Target, a putative lactoylglutathione lyase (VOC domain) from Brassica oleracea var. gemmifera: RFLHVVYRVGDLDRTIQFYTECFGMKVLRKRDVPEEKYSNAFLGFGPETSNFVVELTYNYGVSSYDIGTGFGHFAISTQDVSKMVEAVRAKGGNVTREPGPVKGGGSVIAFVKDPDGYTFELIQR

Starting nanobody binder, numbered sequentially: QWQLVESGGGLVQAGGSLRLSCTASGFTLSDFDNGWYRQTAGNEREWVAFIFKDGSTYYADSVKGRFTISRDNAKNTVYLQMNSLKPEDTAVYYCAAISSDGDRADHWGQGTPVTVSS

Predicted starting complex, target first:
Amino acid sequence: RFLHVVYRVGDLDRTIQFYTECFGMKVLRKRDVPEEKYSNAFLGFGPETSNFVVELTYNYGVSSYDIGTGFGHFAISTQDVSKMVEAVRAKGGNVTREPGPVKGGGSVIAFVKDPDGYTFELIQR
Amino acid sequence: QWQLVESGGGLVQAGGSLRLSCTASGFTLSDFDNGWYRQTAGNEREWVAFIFKDGSTYYADSVKGRFTISRDNAKNTVYLQMNSLKPEDTAVYYCAAISSDGDRADHWGQGTPVTVSS
């Protein structure tokens, strides 16, 4: 099974607040390593021992990154895509696709970007 | 410059019909999926009808059987035929050109108000 994915963010507390308030994630671990000039946090929807988690890395003094063209998006399931999109909008996030049907039917989706520009597909289940 | 312009809105009695039009300039509608959304005061926009690049269509349950979306690629125009209108269909209707995977920003029209009186 996948354990985690690691990516870099420009402001660790900003991203933690966004993921917990908009996506309903929990902070599982957080540590600061000043001798190596970075901090990280692990967030997810359940215990790290049995669930996939995201590992966020803040390198001191680096406020943004060029994500490039090779990364697509993460996907998160939710029971109410419209409600999650409203939370993202209220927190100042970027809604790049309003809730609407997926081709082939069977679900409603939306796309949003977090504060660093990482894209999340929100899928209603 | 890229624009979507809606027309055809207005005041209509319950049970009546309206046809909305949305014409794109500066880009090709068929490069996107196309949708109609509506918004009532104090609420967020909700999708109403979609037509995908391949011509397949999907409707919100609240309008299924009453509304029909269509597209004329030669005129760069998408339509919403609204029949059997109800007071609850009163909203501002927005046309959108939608990226299927969120890789391009959506294009939105200015909105056209529709009022259905009882």
């Amino acid at each position: 099974r996948f354990l985690h994915v690691v990516y870099r963010v420009g402001d660790l507390d900003r991203t933690i607040q966004f993921y917990t308030e908009c996506f309903g994630m929990k902070v599982l671990r957080k540590r600061d390593v000043p001798e190596e000039k970075y901090s990280n946090a692990f967030l997810g929807f359940g215990p790290e021992t049995s669930n996939f988690v995201v590992e966020l890395t803040y390198n001191y003094g680096v406020s943004s990154y060029d994500i490039g063209t090779g990364f697509g998006h993460f996907a998160i399931s939710t029971q109410d895509v419209s409600k999650m999109v409203e939370a993202v909008r209220a927190k100042g996030g970027n809604v790049t696709r309003e809730p609407g049907p997926v081709k082939g039917g069977g679900s409603v989706i939306a796309f949003v970007k977090d504060p660093d520009g990482y894209t999340f597909e929100l899928i209603q289940r | 410059q890229w624009q979507l312009v809606e027309s055809g809105g207005g005041l209509v009695q319950a049970g009546g019909s309206l046809r909305l039009s949305c014409t794109a300039s500066g880009f090709t509608l068929s490069d996107f999926d196309n949708g109609w959304y509506r918004q009532t005061a104090g609420n967020e926009r909700e999708w109403v009808a979609f037509i995908f690049k391949d011509g397949s269509t999907y409707y919100a349950d609240s309008v299924k059987g009453r509304f029909t979306i269509s597209r004329d690629n030669a005129k760069n125009t998408v339509y919403l035929q609204m029949n059997s209108l109800k007071p609850e269909d009163t909203a501002v209707y927005y046309c959108a050109a939608i990226s299927s995977d969120g890789d391009r920003a959506d294009h939105w029209g200015q909105g056209t108000p529709v009022t259905v009186s009882s």

The structures and binding outcomes described here are all computational predictions, not measurements.

## Trial 1: position 54

Changing D to E at position 54, in the binder's CDR2, has an essentially neutral predicted effect. Neither version can be placed reliably on the target, so there are no contacts to compare. The starting design remains the parent.

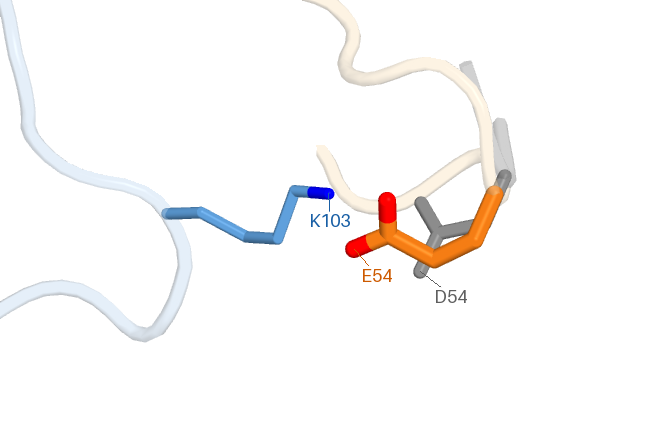
D to E at position 54 near target K103, with the old side chain gray, the new one orange and target residues blue. These views use one predicted model apiece and draw its polar contacts as dashes; the text goes by what most predictions agree on, which may be fewer bonds.

## Trial 2: position 52

F to E at position 52, also in CDR2, scores as poorly as the parent. Exchanging an aromatic ring for a carboxylate leaves the binding mode unresolved, and the edit is dropped.

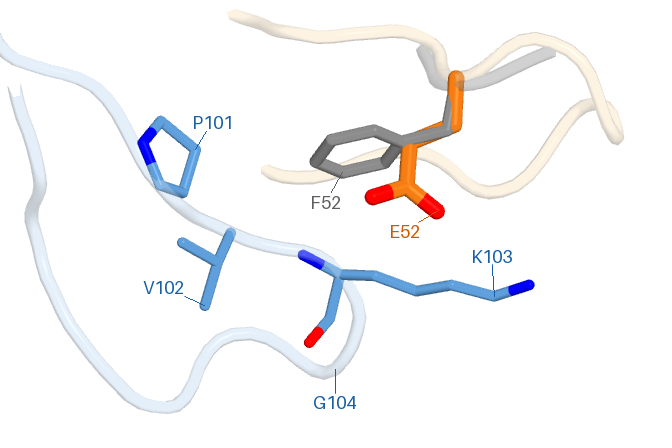
F to E at position 52, with target P101, V102, K103 and G104.

## Trial 3: position 105

A to R at position 105, in CDR3, is computed to be favorable. The binder now adopts a defined position, with its R105 hydrogen bonding to target N94 and the backbone of target V95. Arginine offers reach and hydrogen-bond donors that alanine lacks, which may help locate the loop. This design becomes the parent.

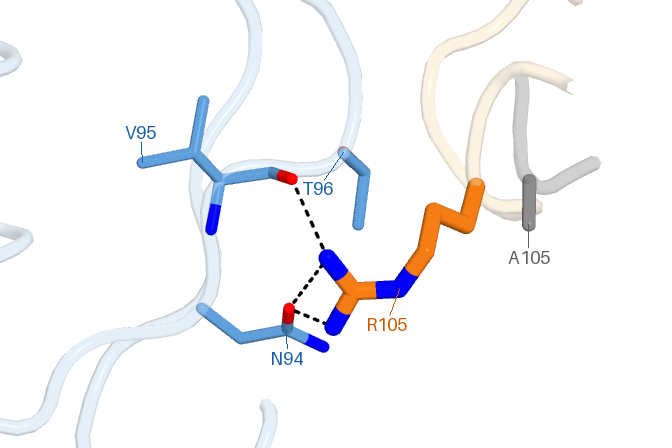
A to R at position 105, with target N94, V95 and T96.

## Trial 4: position 103

For D to L at position 103, in CDR3, the predicted effect is negative. The aspartate only grazes target G72, K113 and T119, yet with leucine the binder loses its defined placement. A negative charge near K113 may matter more than such light contact suggests. The binder keeps D103.

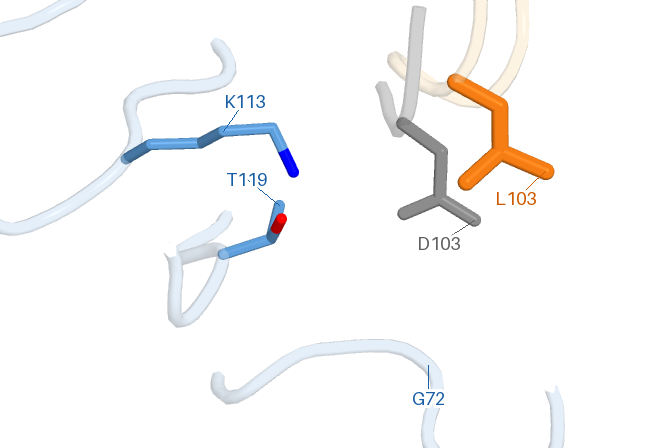
D to L at position 103, with target G72, K113 and T119.

## Trial 5: position 58

Y to A at position 58, in CDR2, scores about level with the parent. Tyrosine lies against target P101, G104 and G105 and hydrogen bonds to the glycine backbones, whereas alanine retains only the P101 contact. Binder R105 and D106 also lose hydrogen bonds to target N94, V95 and T96, while binder W47 gains contact with target V108. The contacts do not readily explain why these losses cost so little. The edit is not kept.

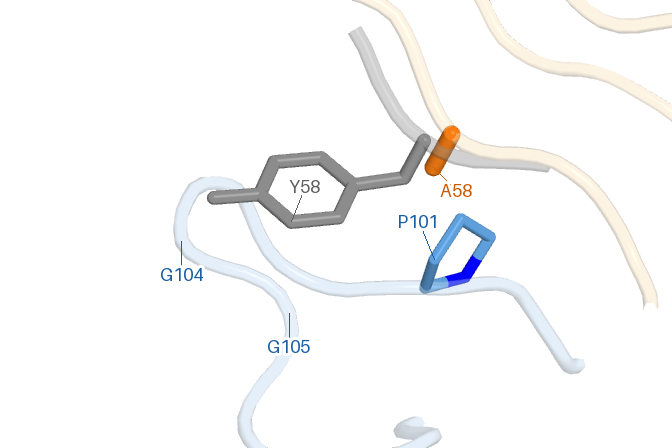
Y to A at position 58, with target P101, G104 and G105.

## Trial 6: position 50

The CDR2 edit F to Y at position 50 is computed to be roughly neutral. Either ring rests on target G100 and P101, suggesting that the hydroxyl adds little. A new salt bridge between binder E44 and target R89 brings no evident net gain, and the parent is unchanged.

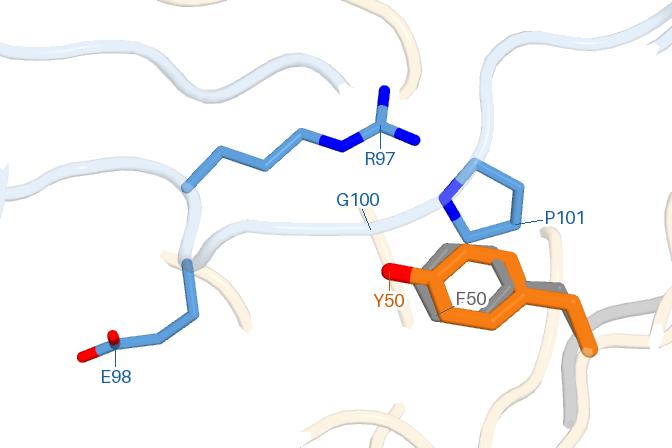
F to Y at position 50, with target R97, E98, G100 and P101.

## Trial 7: position 101

With D to T at position 101, in CDR3, the design scores below the parent. Both side chains make only marginal contact with target H73 and F111. Further along the loop, however, binder R105 loses its hydrogen bonds to target N94 and V95, and binder D106 its backbone pairing with target T96. The branched threonine may alter the loop's shape, and it is discarded.

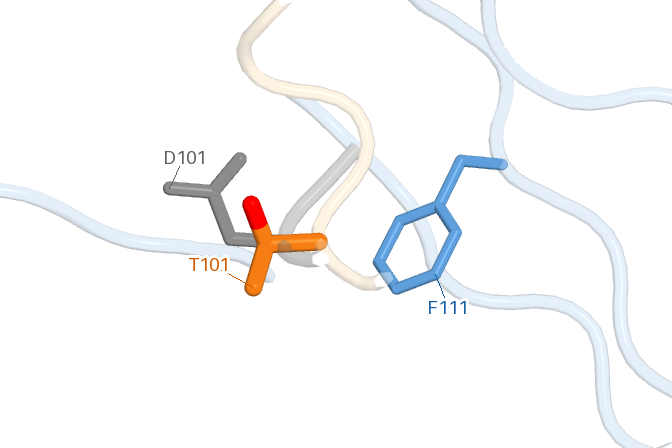
D to T at position 101, with target F111.

## Trial 8: position 101

D to M at position 101 is computed to be unfavorable. Methionine could in principle suit the rings of target H73 and F111, but the binder no longer docks in a dependable way. Together with the threonine result, this suggests that aspartate supports the loop conformation despite its slight contact. D101 stays in the binder.

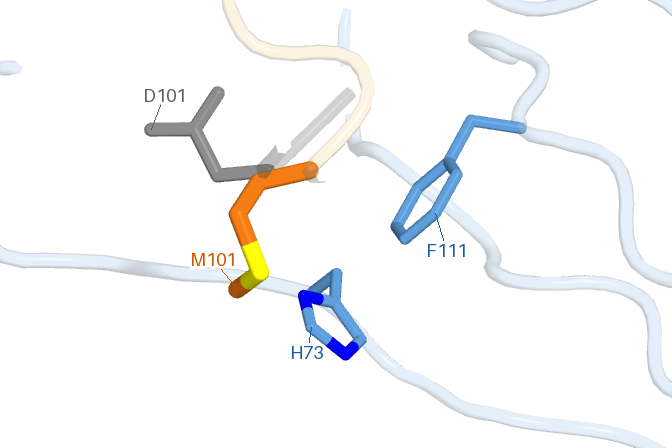
D to M at position 101, with target H73 and F111.

## Trial 9: position 58

The predicted effect of Y to E at position 58 is positive. Glutamate preserves packing against target P101 and G105 and a hydrogen bond to the G105 backbone. Contact with target G104 disappears, as does the bond from binder R105 to target V95, so the contacts alone do not explain the gain. Since alanine is neutral here, removing the ring seems insufficient; longer-range attraction to target K103 is one possibility. The edit joins R105 in the new parent.

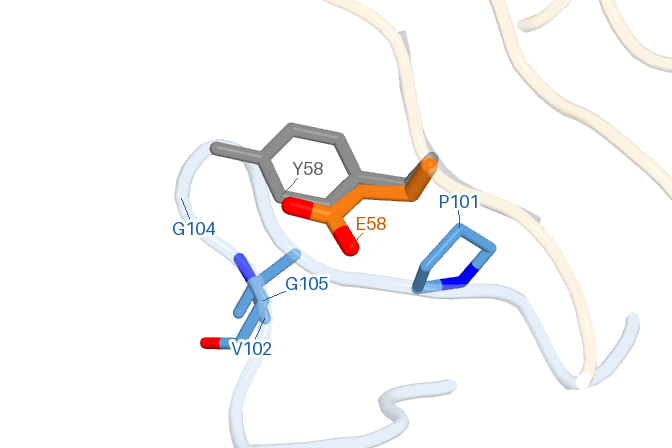
Y to E at position 58, with target P101, V102, G104 and G105.

## Trial 10: position 103

D to K at position 103 scores below the parent. In this parent, the aspartate forms a salt bridge with target K113 and a hydrogen bond to target T119. Lysine holds no persistent contact, plausibly because K113 repels it, and a new salt bridge from binder R45 to target E98 does not compensate. As with leucine, losing the acid appears costly, and binder D103 is retained.

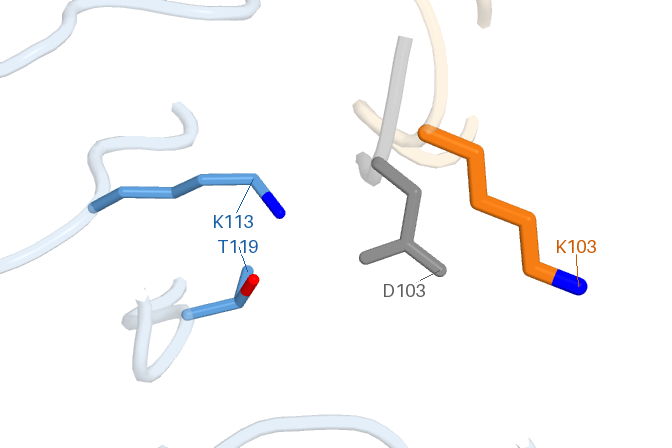
D to K at position 103, with target K113 and T119.

## Trial 11: position 106

For D to I at position 106, in CDR3, the predicted effect is probably negative. Isoleucine maintains contact with target R97, adds packing against E98 and pairs its backbone with that of T96. Elsewhere, binder I98 loses contact with target R97, binder G102 shifts its hydrogen bond from target T96 to H73, and binder E58 and D103 gain hydrogen bonds. The loop's rearrangement may offset these additions, and the edit is not adopted.

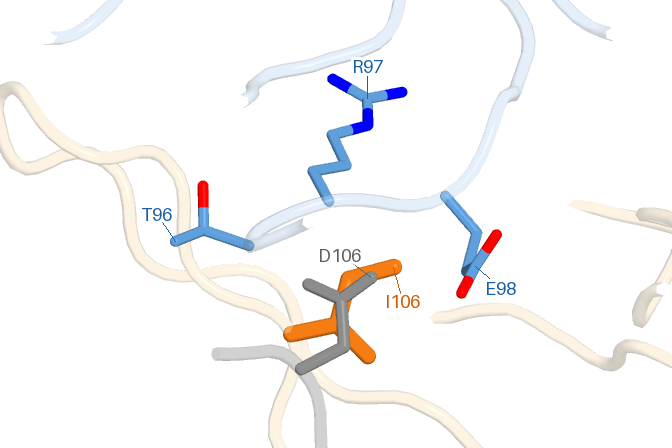
D to I at position 106, with target T96, R97 and E98.

## Trial 12: position 100

S to W at position 100, in CDR3, is computed to be strongly unfavorable. Serine just brushes target F111, and with tryptophan no reliable binding mode emerges. The bulky indole probably cannot fit without displacing the loop. The parent stands.

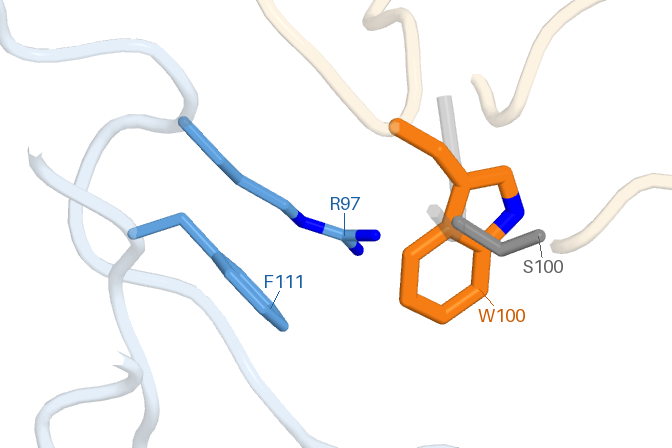
S to W at position 100, with target R97 and F111.

## Trial 13: position 105

R to L at position 105 scores far below the parent. Arginine by now makes only light contact with target N94, V95 and T96, and leucine merely skims N94. Packing is also lost between binder Y37 and target E98 and between binder D106 and target R97, although binder E58 gains contact with target G104. Arginine outperforms both alanine and leucine, perhaps by holding CDR3 in register along this largely polar stretch, and it is kept.

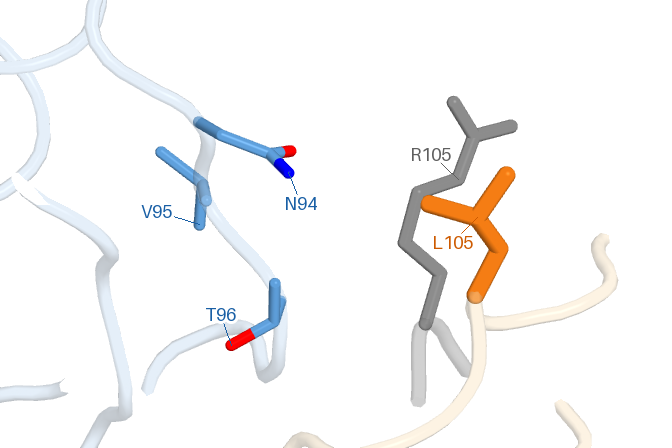
R to L at position 105, with target N94, V95 and T96.

## Trial 14: position 98

With I to Q at position 98, in CDR3, the design scores above the parent. Glutamine lies against target R97 as isoleucine does, but also hydrogen bonds to it. R97 further gains a salt bridge with binder D33 and a hydrogen bond from the backbone of binder S99. A polar amide likely accommodates the arginine's charged tip better than a hydrocarbon can. The edit is carried forward.

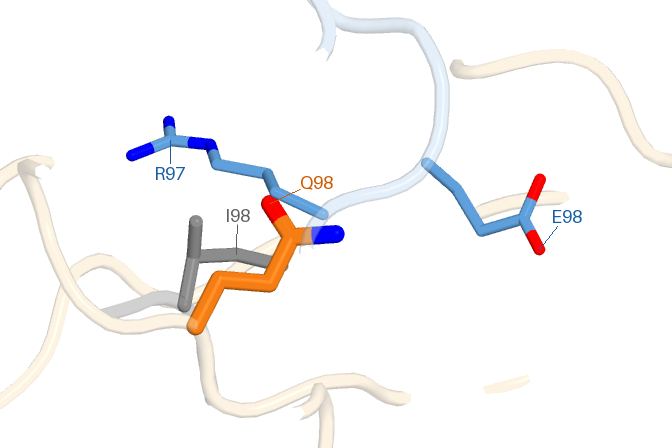
I to Q at position 98, with target R97 and E98.

## Final design

The best design combines A to R at position 105, Y to E at position 58 and I to Q at position 98. It scores far above the start, and its interface is predicted with moderate confidence.

Final sequence: QWQLVESGGGLVQAGGSLRLSCTASGFTLSDFDNGWYRQTAGNEREWVAFIFKDGSTEYADSVKGRFTISRDNAKNTVYLQMNSLKPEDTAVYYCAAQSSDGDRRDHWGQGTPVTVSS

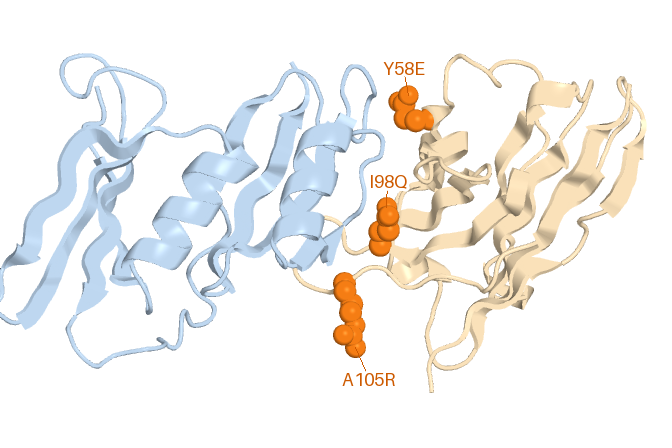
The final complex, with the target pale blue, the binder pale orange and side chains that differ from the start as orange spheres.

## What the predictions favor

The modelled interface centres on target residues T96 to G105. Around target R97, the predictions favor polar binder partners: glutamine at 98, aspartate at 33 and probably at 106, and the backbone of S99 and S100. Binder G102 and D106 hydrogen bond to target T96, while framework Y37 and W108 meet target E98.

Against the target loop from G100 to G105, the binder presents aromatic W47, F50 and F52, with tyrosine tolerated at 50. Acids complete this patch: binder D54 pairs with target K103, and glutamate is preferred at 58.

The predictions also favor arginine at binder position 105, aspartates at 101 and 103, and a small serine at 100, even where direct contact is slight. They argue against large hydrophobic side chains at these CDR3 positions, threonine at 101, and a positive charge facing target K113.